The target is a YugN-like family protein from Paenibacillus.

Target sequence: MIIDDSGLKGLQAELADLDESSEKLGFVRWQWEYYRATYDLKIEDQPNREDYFLRINTRAVEGKLENPSAVLAVEDVYIGRASFPHGLDYESPIPDAILKSAKQKLAALKQLLA

Starting nanobody, numbered sequentially along the chain: QVQLVESGGGSVQAGGSLRLSCAASGYTISDALFAWFRQAPGKGDERVAVINTELGITNYADSVKGRFTISQDNAKNTVYLQMNSLKPEDTALYYCASDKDKESLFDNANWGQGTQVTVSS

This is the structural model for those sequences.
Amino acid sequence: MIIDDSGLKGLQAELADLDESSEKLGFVRWQWEYYRATYDLKIEDQPNREDYFLRINTRAVEGKLENPSAVLAVEDVYIGRASFPHGLDYESPIPDAILKSAKQKLAALKQLLA
Amino acid sequence: QVQLVESGGGSVQAGGSLRLSCAASGYTISDALFAWFRQAPGKGDERVAVINTELGITNYADSVKGRFTISQDNAKNTVYLQMNSLKPEDTALYYCASDKDKESLFDNANWGQGTQVTVSS
């Protein structure tokens, strides 16, 4: 599921600032090339034993991700159900409480980057 | 048809080491994302390590950084996870995953069967 109303799409920040702000909210950065990273937040639905991942895609618009001064732009924001061992399931419904929690985290992140 | 076969799991005392192998068949590993995931009781799913086999770029979960190393051997068509300074909390079923579409973020990954790692105190 893409979260179109996150308010983050197109926002630009230096890598160091994005890392610091996202870490305060529990996000973990994953990087496997020089110009792209994802910021992932696990949201647990413990009563149902389901995990969801809130995923913020970013791309470097200036510099490389080995440089703290690299500038990243936020692309799409996704949320999906963890379908271990099959990755993320974007087609299954996201429970309202989980989606609300995800949107609260996105709003907090936007505030920290403002 | 792509197949991933994990091996190297087992039981070890805390402080010990294990090396997991993920042998790929049905394609050459040289241009894909590979990852190790683990599933432990009470912790859910965790992405442990990722390697871009084209660029050699690696990334790790904070819980294993400095202790675990993901690597590749293209001649053997195999990805490894060297696990050092093992702790009881590393006890989990470890899975290898590969995704040739680096944009899919493991959404259409091929998965292995898993190999059990048990670390006793």
């Amino acid at each position: 599921m893409i979260i179109d109303d996150s308010g983050l799409k197109g926002l630009q920040a230096e890598l160091a600032d994005l890392d610091e702000s996202s870490e305060k909210l529990g996000f973990v950065r994953w990087q496997w090339e020089y110009y792209r990273a994802t910021y992932d937040l696990k949201i647990e639905d413990q009563p149902n034993r389901e995990d969801y991942f809130l995923r913020i895609n970013t791309r470097a618009v200036e510099g490389k991700l080995e440089n703290p001064s690299a500038v990243l732009a936020v692309e799409d924001v996704y949320i999906g159900r963890a379908s271990f061992p099959h990755g993320l399931d974007y087609e299954s419904p996201i429970p309202d409480a989980i989606l609300k929690s995800a949107k609260q985290k996105l709003a907090a992140l936007k505030q920290l980057l403002a | 048809q792509v197949q991933l076969v994990e091996s190297g799991g087992g039981s070890v005392q805390a402080g010990g080491s294990l090396r997991l192998s993920c042998a790929a068949s049905g394609y050459t590993i040289s241009d894909a994302l590979f990852a190790w995931f683990r599933q432990a009781p009470g912790k859910g799913d965790e992405r442990v390590a990722v390697i871009n086999t084209e660029l050699g770029i690696t990334n790790y979960a904070d819980s294993v950084k400095g202790r675990f190393t993901i690597s590749q051997d293209n001649a053997k068509n195999t990805v490894y996870l060297q696990m050092n300074s093992l702790k009881p909390e590393d006890t989990a079923l470890y899975y290898c995953a590969s995704d040739k579409d680096k944009e899919s973020l493991f959404d259409n990954a091929n998965w292995g069967q898993g190999t059990q790692v048990t670390v006793s105190s």

All structures and binding effects here are computed predictions, not measurements.

Round 1 makes the replacement N52D in CDR2, and predicted binding is weaker. Neither version settles into a reliable pose, so contacts cannot explain the difference. The starting design remains the parent.

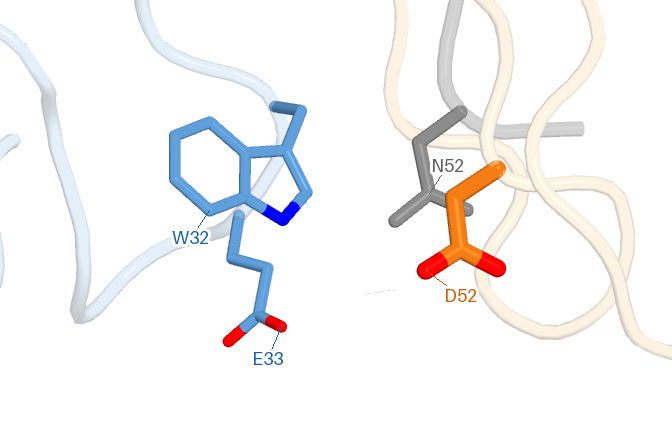
N52D near target Trp32 and Glu33, with the old side chain gray, the new one orange and target residues blue. Each close-up shows one of several predicted models, with close polar atoms joined by dashes; only those that persist from model to model count as bonds in the text.

Round 2 tries L105N in CDR3, for a large predicted gain. The complex now takes a defined arrangement, with Asn105 resting against the target's Trp32. A small polar amide may suit this partly charged surface better than leucine does. This design becomes the parent.

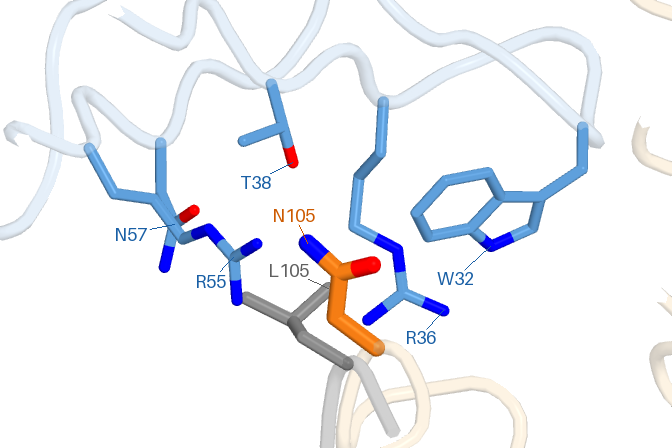
L105N with target Trp32, Arg36, Thr38, Arg55 and Asn57.

Round 3 tests N52K, and predicted binding is much weaker. The parent's Asn52 lies against target Trp32 and hydrogen-bonds to its backbone, whereas lysine leaves no dependable pose. Since aspartate also fared poorly, the position seems to prefer a short, neutral amide.

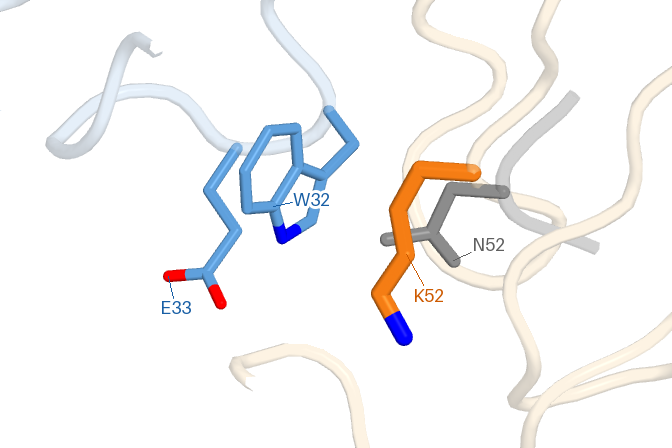
N52K beside target Trp32 and Glu33.

In round 4, N105V brings a predicted loss. Valine gives up the contact with target Trp32 and only grazes target Arg55, while the binder's Val50 also loses touch with Trp32. A branched, nonpolar side chain appears to be a poor substitute for the amide.

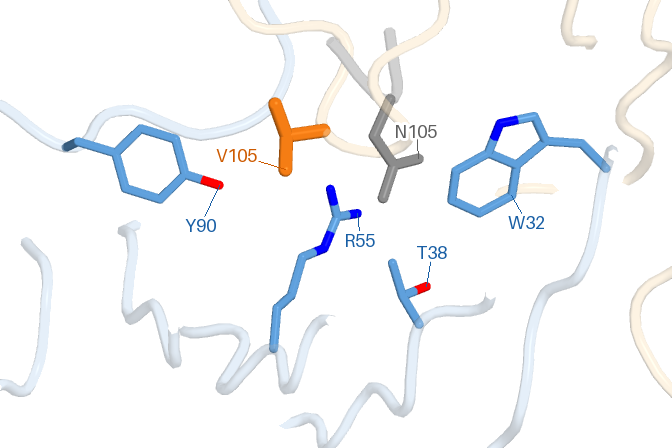
N105V with target Trp32, Thr38, Arg55 and Tyr90.

Round 5 tries N105Y, which weakens predicted binding. Tyrosine keeps the contact with target Trp32 and extends to Thr38, Arg55 and Asn57, and the binder's Phe37 meets target Phe84. These added contacts do not explain the loss, but they show that touching more of the target need not help.

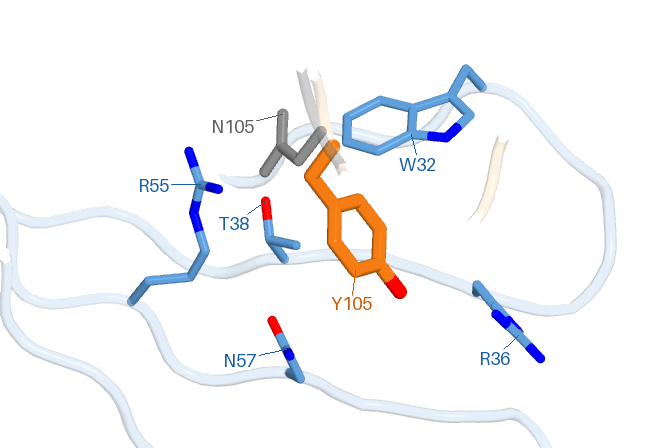
N105Y among target Trp32, Arg36, Thr38, Arg55 and Asn57.

Round 6 combines I57Q/D107E, with a large predicted loss. In the parent, Ile57 of CDR2 covers target Trp32, Glu33 and Tyr34, and Asp107 of CDR3 leans on target Tyr90. The variant has no reliable pose. Putting a polar group against the aromatic loop could be costly, but so could lengthening the acid.

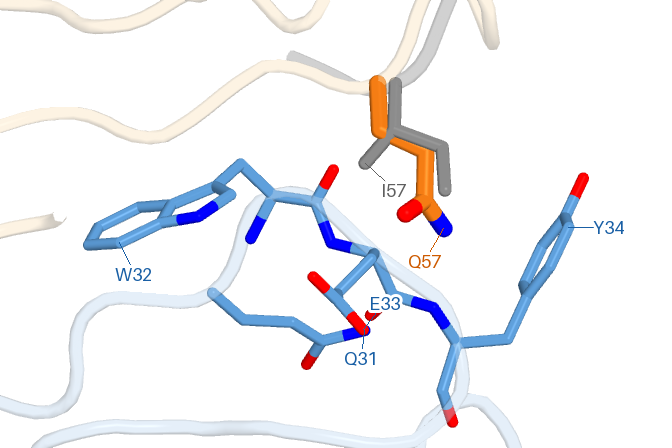
I57Q with target Gln31, Trp32, Glu33 and Tyr34.

Round 7 introduces S104G in CDR3, and predicted binding is much stronger. Ser104 had no consistent partner, whereas the Gly104 backbone hydrogen-bonds to target Arg55. The neighboring Asn105 leaves target Trp32, hydrogen-bonds to Arg55 and Tyr90, and pairs its backbone with that of Leu88. The binder's Leu55 loses contact with target Glu33. Glycine probably allows a closer approach or a backbone bend that serine resists. This is the new parent.

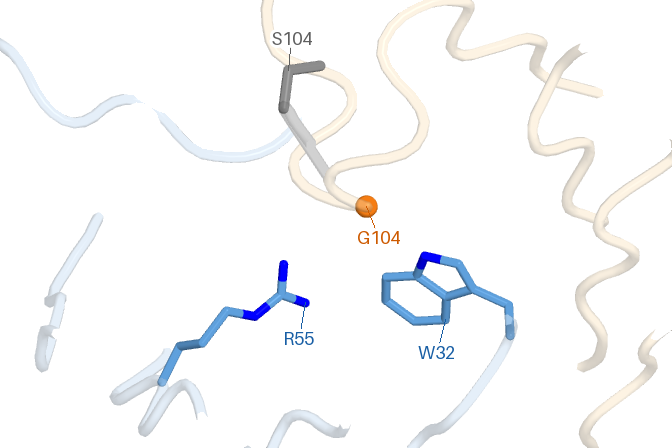
S104G near target Trp32 and Arg55, with the old binder overlaid on the new pose.

Round 8 pairs E103Q/D107Y in CDR3 and gives a predicted loss. Glu103 had a salt bridge to target Arg36, while glutamine merely brushes Trp32 and Arg55. Tyr107 settles against target His86, Leu88 and Asp89, where aspartate made only light contact. The binder's Asn59 gains a hydrogen bond to the target Gln31 backbone, but Asn105 loses its bonds to Arg55 and Tyr90. The new packing may not repay the lost polar contacts, though neither replacement can be singled out.

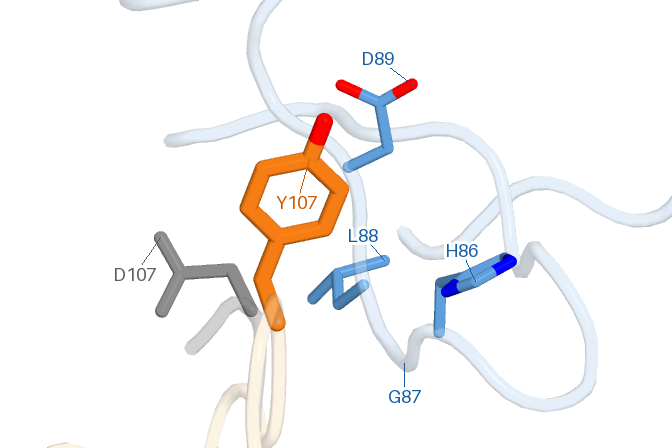
D107Y beside target His86, Gly87, Leu88 and Asp89.

With E103G alone in round 9, predicted binding is weaker. The salt bridge to target Arg36 disappears, and glycine hardly reaches Trp32 and Arg55. The lost charge pair may contribute, but a second consecutive glycine could also leave the loop too flexible.

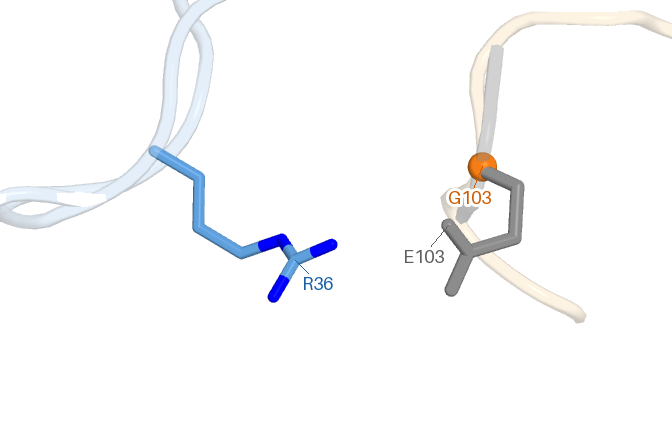
E103G near target Arg36.

Round 10 tests E103L/N105T, and the predicted loss is large. Leu103 trades the salt bridge with target Arg36 for a backbone hydrogen bond to Arg55, and the binder's Leu55 regains target Glu33. Thr105 keeps the backbone pairing with target Leu88 and the packing on Tyr90, but lacks asparagine's hydrogen bonds to Arg55 and Tyr90. Threonine may be too short to make them, although the effect of Leu103 cannot be separated out.

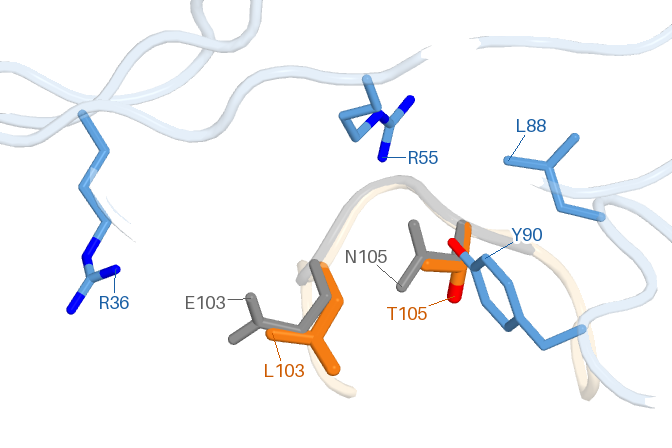
E103L/N105T with target Arg36, Arg55, Leu88 and Tyr90.

Round 11 makes F106W in CDR3, and predicted binding weakens. Both rings only skim target His86 and Gly87, so the contacts offer no explanation.

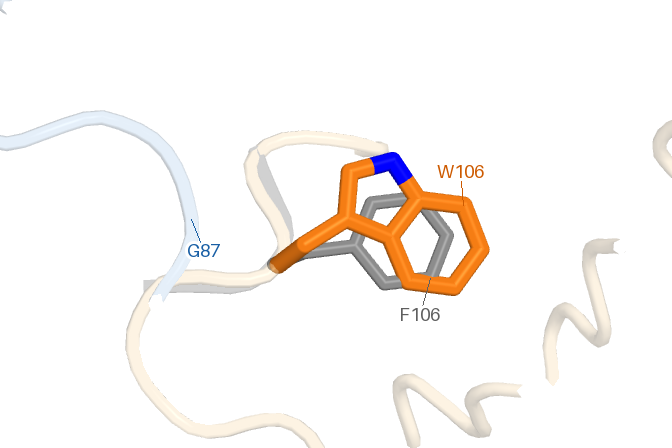
F106W next to target Gly87.

In round 12, I57L/D107S leaves predicted binding essentially unchanged. Leucine covers target Trp32, Glu33 and Tyr34 just as isoleucine does, and Ser107 replaces aspartate's faint contacts with a hydrogen bond to the target Leu88 backbone. Both may be tolerated, or their effects may cancel. The parent is kept.

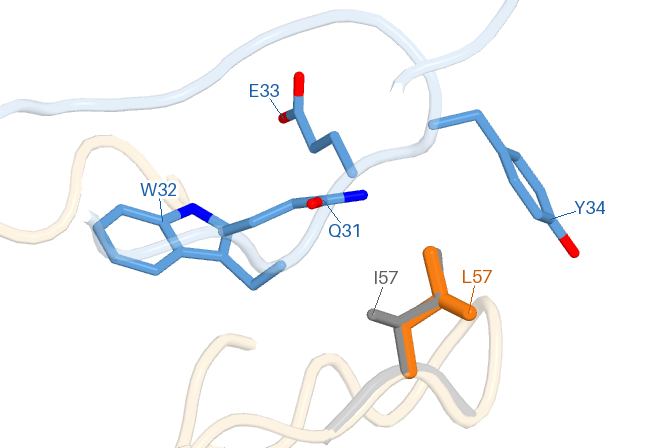
I57L with target Gln31, Trp32, Glu33 and Tyr34.

Round 13 combines D99E/E103N in CDR3, for a predicted gain. Neither acid at position 99 holds a lasting target contact, and Asn103 gives up the salt bridge to target Arg36 for slight contact with Trp32 and Arg55. Elsewhere, the binder's Asn59 bonds to the target Gln31 backbone, and Asn105 switches a hydrogen bond from target Tyr90 to Tyr78. The salt bridge is therefore dispensable in this setting. The benefit may come indirectly through loop shape, and it belongs to the pair, which carries forward into the new parent.

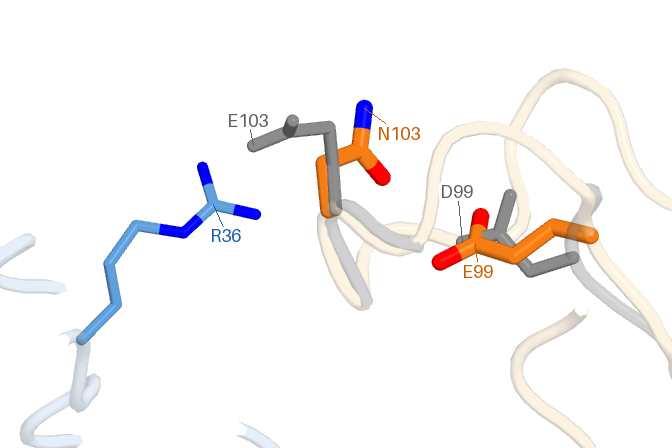
D99E/E103N near target Arg36.

Round 14 tries L33F/D107N, and predicted binding is far weaker. In the parent, Leu33 of CDR1 sits against target Trp32, and Asp107 now hydrogen-bonds to target Tyr90. The variant finds no dependable pose. Phenylalanine might crowd the tryptophan, or the neutral amide might be a poorer partner for the tyrosine.

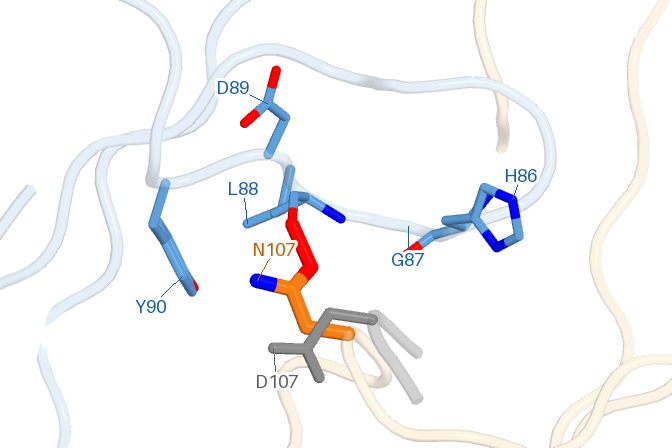
D107N with target His86, Gly87, Leu88, Asp89 and Tyr90.

Round 15 makes V50F/L55N in CDR2, giving a large predicted loss. Phe50 contacts target Trp30 and Trp32, as valine did. Asn55 exchanges leucine's packing on target Glu33 and Tyr34 for a hydrogen bond to the Trp32 backbone, and the binder's Asn105 regains its bond to target Tyr90. Lost nonpolar cover or excess bulk beside the tryptophans could outweigh the new bonds.

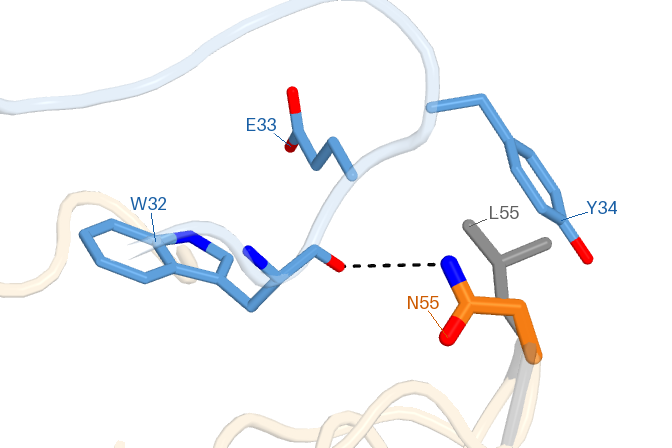
L55N beside target Trp32, Glu33 and Tyr34.

In round 16, G104Y/D107P makes predicted binding much weaker. The parent bonds to target Arg55 through the Gly104 backbone and to target Tyr90 through Asp107, while the variant has no reliable pose. A bulky ring at 104 and a rigid proline at 107 could each disrupt the loop's fit.

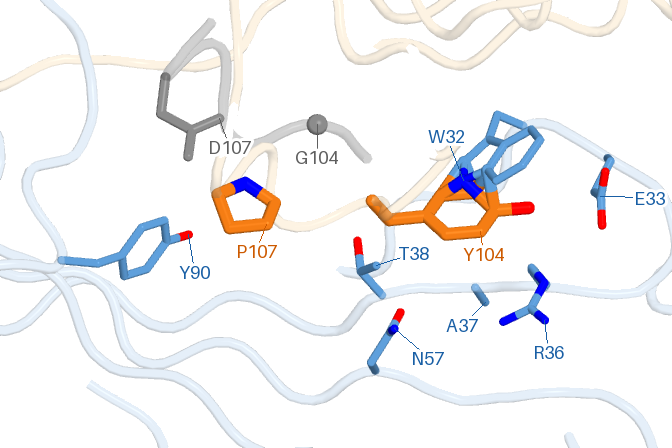
G104Y/D107P with target Trp32, Glu33, Arg36, Thr38, Asn57 and Tyr90.

Round 17 tests F106V, and the result is a large predicted loss. Valine packs against target Gly87 and Leu88, whereas phenylalanine only skimmed His86 and Gly87. Target contacts do not account for this. Since tryptophan also fared worse, phenylalanine may be the size that best supports the binder's own loop.

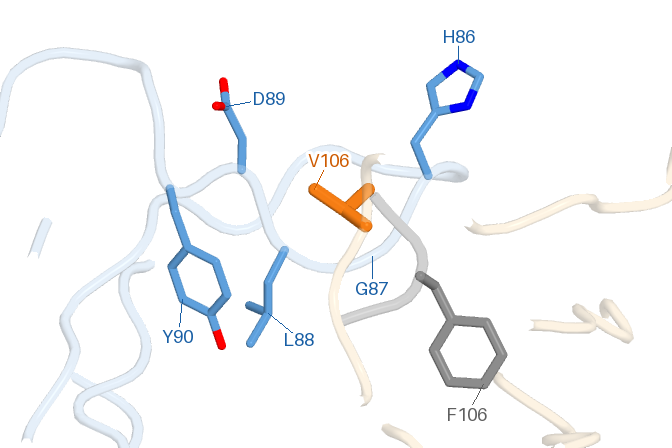
F106V with target His86, Gly87, Leu88, Asp89 and Tyr90.

The best design comes from round 13 and carries D99E/E103N/S104G/N105 in place of the starting residues, the last of these through L105N. It has a well-defined modelled interface and much stronger predicted binding than the start.

Final sequence: QVQLVESGGGSVQAGGSLRLSCAASGYTISDALFAWFRQAPGKGDERVAVINTELGITNYADSVKGRFTISQDNAKNTVYLQMNSLKPEDTALYYCASEKDKNGNFDNANWGQGTQVTVSS

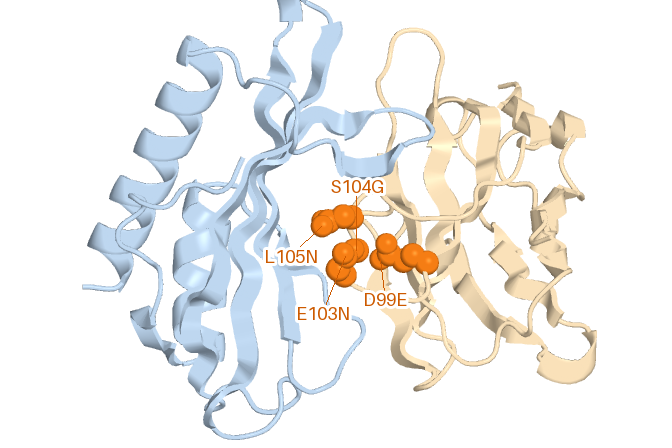
The whole final complex, with the target pale blue, the binder pale orange and side chains that differ from the start as orange spheres.

The predictions favor a binder that covers the target's Trp30 to Tyr34 stretch with moderately sized side chains. Binder Leu33, Val50, Leu55 and Ile57 supply the nonpolar packing, while the amides of Asn52 and Asn59 bond to the target backbone. Charge at 52 is disfavored, as are the tested pairs that add bulk at 33 or 50 and polarity at 55 or 57.

In CDR3, the clearest predicted preferences are glycine at 104, whose backbone meets target Arg55, and asparagine at 105, which engages target Arg55, Tyr78, Leu88 and Tyr90. Leucine, valine and tyrosine at 105 all fare worse. Phenylalanine is preferred at 106, and a short polar side chain appears suitable at 107. Glu99 and Asn103 are favored together, even without a salt bridge to target Arg36.

The framework contributes too, although its positions go untested: binder Arg47 packs on target Trp30 and pairs with Asp40, Asp45 and Tyr95 meet target Phe84, and Trp111 holds target Pro85. Overall, the predictions favor close backbone fit and well-placed small amides over larger side chains that simply reach more of the target.